# Antibody Fv substitutions against a Streptomyces carrier domain-containing protein

The target was a carrier domain-containing protein from Streptomyces.

Target sequence: MTSPVQTVREFILGRNPQLGQVPDDLDLIDSRAINSLAFVEFIFLLEEITGEAIDPEDVNLDDFRTVKAIEARFFEQKAAR

Starting Fv, numbered sequentially along each chain: VH: EVQLQESGPGLVKPSQSLSLTCTVTGYSITSGNYWNWLRQLPGNKLEWMGYIDYDGDTYYNPSLKRRISITRDTSKNQFFLQLNSVTTEDTATYYCARSESGSPITFYYWGQGTSVTVSS VL: DIQMTQTTSSLSASLGDRVTISCRASQDIYNYLNWYQQKPDGTVKLLIYYTNKLQSGVPSRFSGSGSGTDYSLTISNLDQDDIATYFCQQSIYLPATFGGGTKLEIK

Folding the sequences together gives this model.
């Protein structure tokens, strides 16, 4: 199955057909890989992947600036018990 | 288990169209991934020609954009290359290849290649 | 388009040798550099992706390195099965572009 981070990459690639890859440190905001219209769709995607609601008041724009930041904020595994 | 196999005529006359088929086994072309055509021209010149993705959307190398069409038949799990108005410069070995979700131009699986000569 | 250059078109080496094949990109490709092996019969397989990640089933005597615009493939302990042409390819921007290949021969 496609991992959460690969699902994010596919979302970005689908909106940026000139890219052959989404680098982990590509600035998605400055590069316009995610524009303001797509941002709402992106939040819904993240909620679907994580199963948890995302409160806009709880997120910094920097949490969405790179795939690396997204993975760290939303997909990093918690310590196993 | 994924296998790709090219088929089609080995000889095409100038000004006509080149048509090739890639038959995919072991994976449904609508389930994911990117389905590519590439060719190797004389002098070891590998050229990516374009892809059709799992949703049926295409992207072509700009060098070929006016002559190339990539299509598919999902019921037969096949995708196709059509190259119009060929010249002897289109003589090459043609490959189909699969690239993976998240990496549309990293070619993990290749067909064996089929030789096409454009000659009168 | 990003130009990929392999200045060495052929190499000759002995069994057991260590060889290095170089590849240069016309601009930074951020380590999105792949290596492919084409056997004499024309069959092609992916060896290395993202500069240094070995594809499944590839012997560990193959390794990759580099950054920015300069990349290399190293083959240690050359084996008869390594007779092939090796191509580098950038995977960061469409269209995909390949180097001109380096043909490896065993003398």

All structures and binding outcomes were computational predictions, and none was tested experimentally.

## 1. Light-chain Y32→R and L94→D

For light-chain Y32→R in CDR-L1 and L94→D in CDR-L3, predicted binding was lower than for the starting design. Both substitutions replaced a largely nonpolar side chain with a charged one. Neither Fv could be placed reliably on the target, so contacts offered no explanation. The starting design remained the running best.

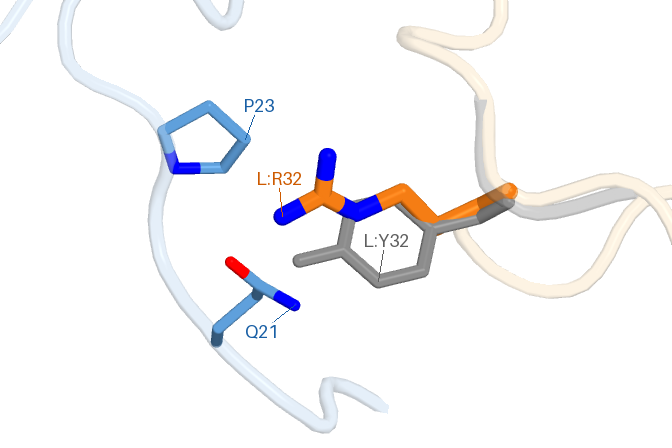
Light-chain Y32→R near target Q21 and P23, with the old binder laid onto the new pose, the old side chain gray, the new one orange and target residues blue. The close-ups each come from a single predicted structure, whose polar contacts are dashed; only those that persist from model to model count as bonds in the text.

## 2. Heavy-chain P104→H

With heavy-chain P104→H in place, modelled binding was weaker than for the running best. Histidine removed proline's backbone constraint from CDR-H3 and added a polar ring. The binding mode stayed uncertain, leaving the decline unexplained, and proline was retained.

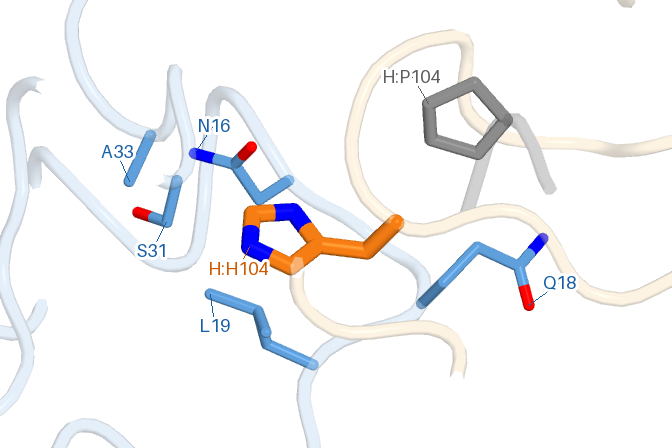
Heavy-chain P104→H near target N16, Q18, L19, S31 and A33, with the old binder laid onto the new pose.

## 3. Heavy-chain I105→G

The predicted effect of heavy-chain I105→G was highly favorable for binding. With isoleucine at this CDR-H3 position, the Fv had no well-defined placement. With glycine it gained one, including a backbone-to-backbone hydrogen bond from position 105 to target loop residue G20. Removing the branched side chain probably let the two backbones approach closely, and glycine's flexibility may also have helped. This design became the running best.

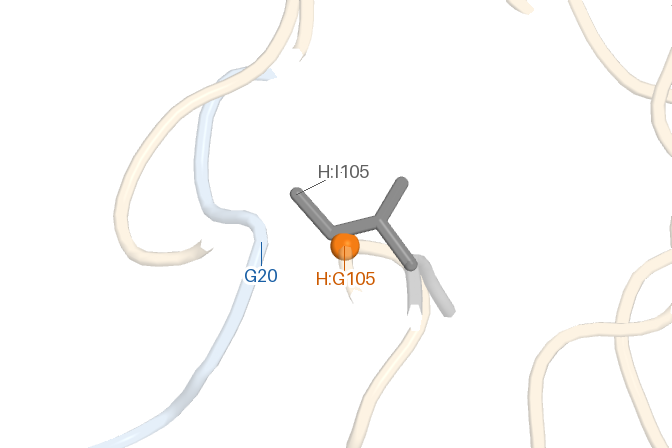
Heavy-chain I105→G beside target G20.

## 4. Heavy-chain Y34→N and G102→N

For heavy-chain Y34→N and G102→N, computed binding was lower. In CDR-H1, Y34 had rested against target helix residue E10 and hydrogen-bonded to it, whereas the shorter N34 made no consistent contact. In CDR-H3, G102 had bonded to E10 through its backbone, whereas N102 lay against target Q6 instead. Heavy-chain S103 also lost its hydrogen bond to target Q21.

Losing both bonds to E10 plausibly caused the decline, although the two substitutions could not be judged separately. Neither was kept.

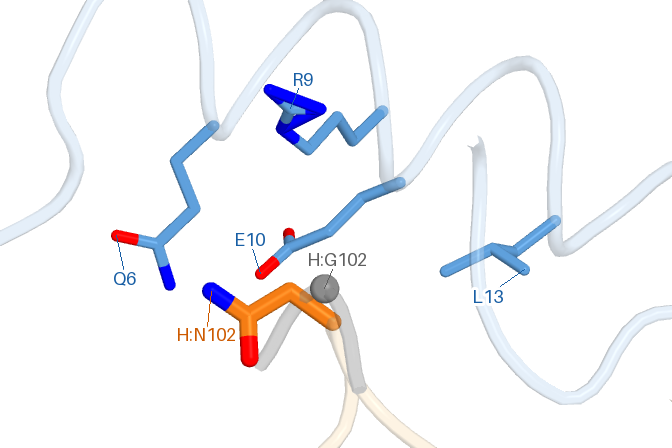
Heavy-chain G102→N with target Q6, R9, E10 and L13.

## 5. Heavy-chain Y54→L and light-chain L94→I

With heavy-chain Y54→L and light-chain L94→I in place, binding was predicted to be weaker than for the running best. Y54 in CDR-H2 had only grazed target E10, and leucine had no lasting contact. I94 kept leucine's backbone-to-backbone hydrogen bond with target Q18 and added packing against Q18 and G20, while heavy-chain Y59 lost its contact with Q18. The added packing apparently did not offset the losses, and the pair was discarded.

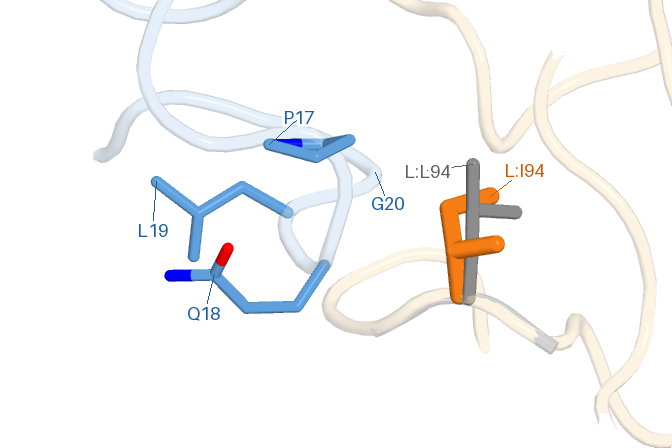
Light-chain L94→I with target P17, Q18, L19 and G20.

## 6. Heavy-chain Y51→M

The modelled effect of heavy-chain Y51→M was strongly unfavorable for binding. This CDR-H2 tyrosine had made only marginal contact with target P17, and methionine made no persistent contact. Heavy-chain Y59 lost its packing against target Q18, while light-chain L94 gained contacts with target L19 and G20.

These small changes did not account for so large a decline. The rigid aromatic ring may have supported neighboring binder loops in a way that flexible methionine could not. Tyrosine was retained.

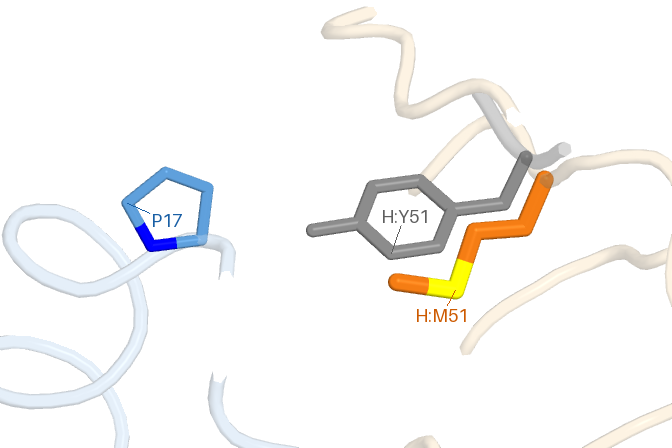
Heavy-chain Y51→M near target P17.

## 7. Heavy-chain S103→D

For heavy-chain S103→D, predicted binding was steady. Serine and aspartate each hydrogen-bonded to target Q21 from this CDR-H3 position. A glutamine amide can donate a hydrogen bond to either a hydroxyl or a carboxylate, which may explain why the exchange was tolerated. The running best kept serine.

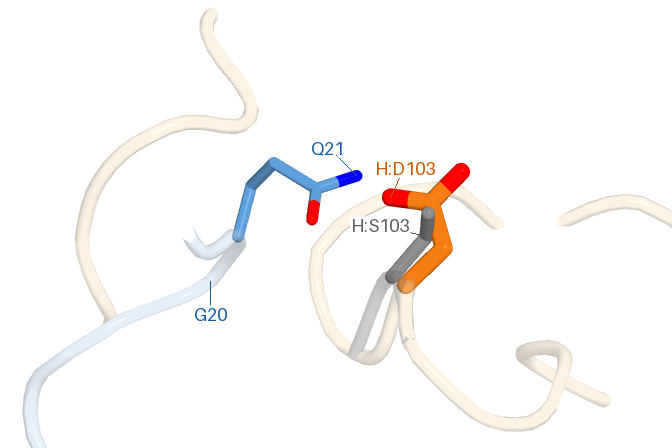
Heavy-chain S103→D with target G20 and Q21.

## 8. Heavy-chain Y34→K

With heavy-chain Y34→K in place, computed binding was weaker than for the running best. Lysine could in principle have paired with the acidic target E10, but it formed no stable contact. Tyrosine's hydrogen bond and packing were both lost, as was the bond from heavy-chain S103 to target Q21. This single substitution suggested that a ring with a well-placed hydroxyl suited E10 better than a flexible positive charge. Tyrosine stayed.

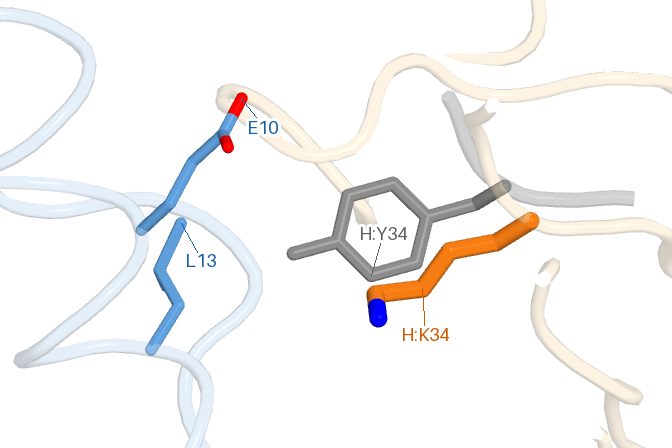
Heavy-chain Y34→K near target E10 and L13.

## 9. Light-chain I92→G and Y93→I

The predicted effect of light-chain I92→G and Y93→I, both in CDR-L3, was unfavorable for binding. G92 preserved the backbone-to-backbone hydrogen bond with target G20 but lacked isoleucine's packing against target P23. Y93 had lain against target L19, whereas I93 merely brushed Q18, L19 and G20. Reduced nonpolar contact at either position could have been responsible, and neither substitution was carried forward.

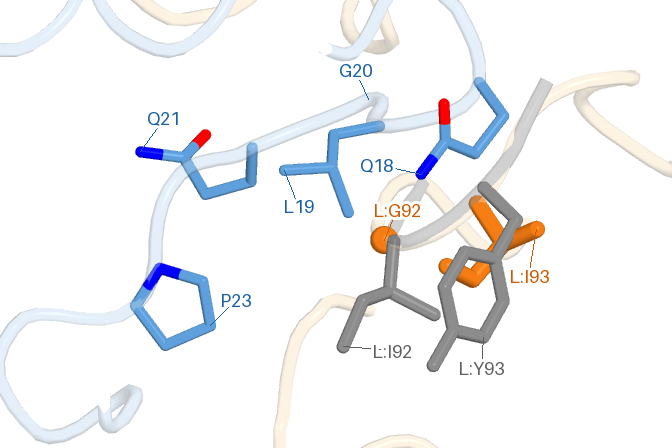
Light-chain I92→G and Y93→I with target Q18, L19, G20, Q21 and P23.

## 10. Heavy-chain Y34→I and G105→M

For heavy-chain Y34→I and G105→M, modelled binding was much lower. The Fv no longer had a reliable placement, so neither the Y34 contacts with target E10 nor the G105 bond with target G20 could be recovered. Isoleucine had no hydroxyl to offer E10, and methionine restored bulk where glycine had helped in design 3. Either could have contributed, and both were dropped.

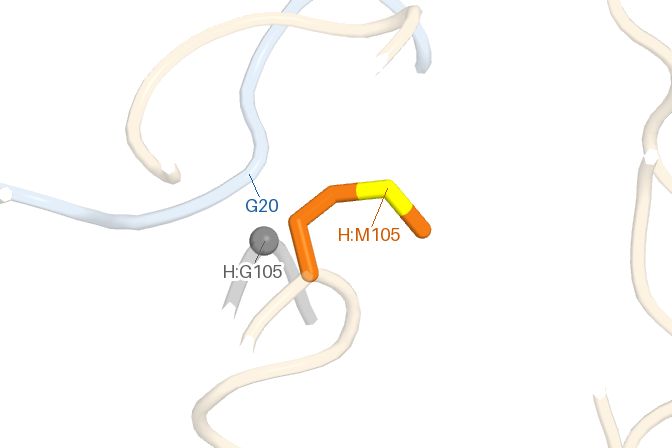
Heavy-chain G105→M near target G20.

## 11. Heavy-chain P104→R and light-chain Y32→L

With heavy-chain P104→R and light-chain Y32→L in place, binding was predicted to be stronger than for the running best. R104 kept proline's packing against target L13 and G20 and hydrogen-bonded to the backbone of target L13, N16, P17 and L19. Its own backbone also bonded to that of G20. L32 lay against target Q21 and P23, as tyrosine had.

Heavy-chain S103 switched its hydrogen bond from target Q21 to Q6, heavy-chain T106 gained one to Q21, and light-chain Y30 came into contact with target P23.

Arginine's long side chain and multiple donors suit a cluster of backbone carbonyls, such as that where this target helix gave way to a loop. That network was the likeliest source of the gain, but a contribution from L32 could not be excluded. Both substitutions entered the running best.

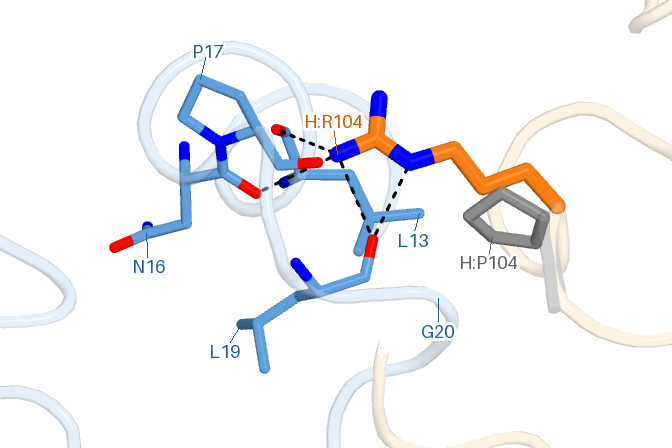
Heavy-chain P104→R with target L13, N16, P17, L19 and G20.

## 12. Heavy-chain S103→D and light-chain L32→Y

The computed effect of heavy-chain S103→D with light-chain L32→Y was unfavorable for binding. D103 hydrogen-bonded to target Q21 instead of Q6, and Y32 retained the packing against target Q21 and P23. Heavy-chain S101 gained contact with target E10, and the heavy-chain G102 backbone bonded to Q21. However, heavy-chain R104 lost its bond to the target P17 backbone, heavy-chain T106 its bond to Q21, and light-chain Y30 its contact with P23.

Because S103→D had been neutral in design 7, the bulkier tyrosine was the more likely cause, although the background had since changed. The running best was unchanged.

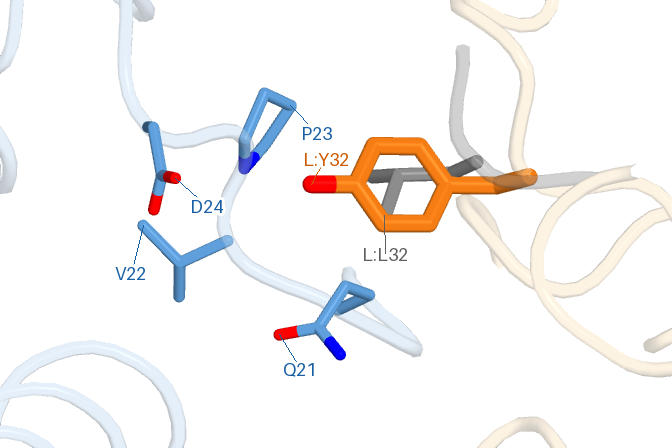
Light-chain L32→Y with target Q21, V22, P23 and D24.

## 13. Light-chain Y93→I

For light-chain Y93→I, predicted binding was about level with the running best. Tyrosine's packing against target Q18 and L19 gave way to glancing contacts with Q18, L19 and G20, while heavy-chain Y54 gained a hydrogen bond to target E10. This tolerance suggested that I92→G had caused the decline in design 9, though that design had a different background. The substitution was not adopted.

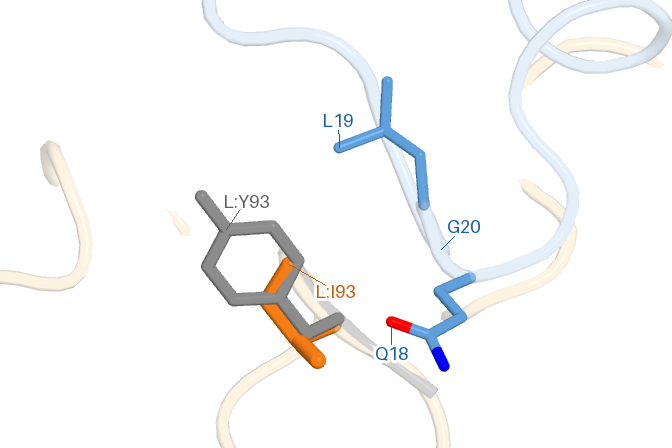
Light-chain Y93→I with target Q18, L19 and G20.

## 14. Heavy-chain S103→D and light-chain Y30→E

With heavy-chain S103→D and light-chain Y30→E in place, modelled binding was stronger than for the running best. D103 exchanged serine's hydrogen bond to target Q6 for one to Q21 and also packed against Q21. In CDR-L1, E30 kept tyrosine's contact with target P23. The heavy-chain G102 backbone gained a bond to Q21 and heavy-chain R104 gained packing against target P17, while heavy-chain T106 and light-chain S91 each lost a bond to Q21.

The rearrangement around Q21 may have helped, but S103→D had brought no gain in designs 7 or 12, and E30 showed no new contact. Neither substitution could be credited alone. The pair was carried forward in the running best.

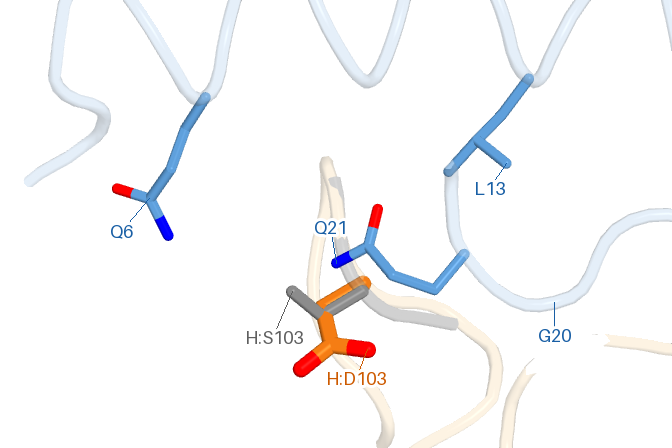
Heavy-chain S103→D with target Q6, L13, G20 and Q21.

## 15. Heavy-chain Y34→W and light-chain I92→H

The predicted effect of heavy-chain Y34→W with light-chain I92→H was severely unfavorable for binding. Y34 had engaged target E10, and I92 had bonded to the target G20 backbone and rested against P23. After the substitutions, the placement of the Fv became uncertain. Tryptophan's larger ring may have fitted poorly beside E10, or polar histidine may have been unsuited to P23. Their effects could not be separated, and neither was retained.

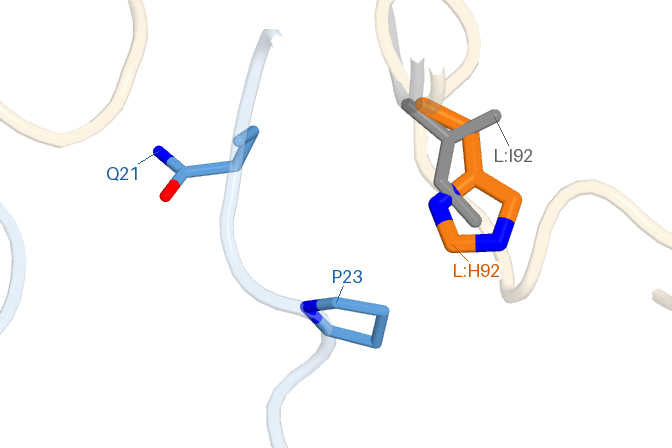
Light-chain I92→H near target Q21 and P23, with the variant laid onto the earlier design's pose.

## 16. Heavy-chain D103→Y

For heavy-chain D103→Y, computed binding was lower. Tyrosine spread across target Q6, R9 and Q21 but lacked aspartate's hydrogen bond to Q21. The heavy-chain G102 backbone also lost its bond to Q21, although heavy-chain S101 gained one to target E10. Broader packing apparently did not replace the polar contacts of a small side chain, and aspartate was kept.

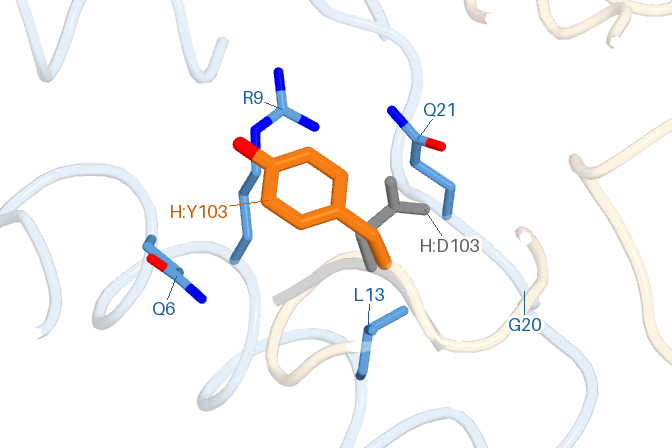
Heavy-chain D103→Y with target Q6, R9, L13, G20 and Q21.

## Best design and target preferences

Design 14 was the best overall, with a confidently modelled interface and far stronger predicted binding than the starting Fv. It carried heavy-chain S103→D, P104→R and I105→G, together with light-chain Y30→E and Y32→L.

Final sequence: VH: EVQLQESGPGLVKPSQSLSLTCTVTGYSITSGNYWNWLRQLPGNKLEWMGYIDYDGDTYYNPSLKRRISITRDTSKNQFFLQLNSVTTEDTATYYCARSESGDRGTFYYWGQGTSVTVSS VL: DIQMTQTTSSLSASLGDRVTISCRASQDIENLLNWYQQKPDGTVKLLIYYTNKLQSGVPSRFSGSGSGTDYSLTISNLDQDDIATYFCQQSIYLPATFGGGTKLEIK

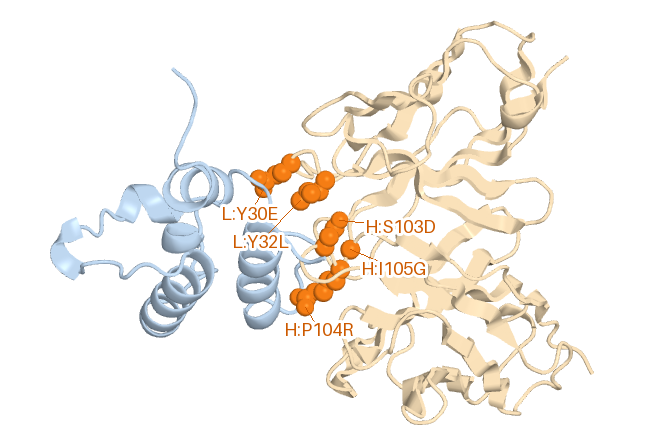
The whole final complex, with the target pale blue, the binder pale orange and side chains that differ from the start shown as orange spheres.

The predictions favored close backbone pairing with the target loop. Heavy-chain R104 and G105 and light-chain I92 bonded to the G20 backbone, while light-chain S91 and L94 paired with Q21 and Q18, respectively. Glycine at heavy-chain 105 gave the clearest single gain. The preferred design also had arginine at heavy-chain 104 to reach the backbone from target L13 to L19, and a small polar residue at heavy-chain 103 for target Q21.

At target E10, the predictions favored heavy-chain Y34, accompanied by the backbone bond from heavy-chain G102. Target P23 was covered by light-chain I92, L32 and E30, with nonpolar side chains apparently preferred at 92 and 32. Heavy-chain Y59 lay against target P17 and light-chain Y50 hydrogen-bonded to target D24, but neither was varied. Light-chain 93 tolerated either tyrosine or isoleucine.

The predictions argued against bulk at heavy-chain 105 or 103, against replacing heavy-chain Y34 and, less directly, against replacing light-chain I92. They also favored keeping heavy-chain Y51, which mattered far more than its slight contact with the target suggested.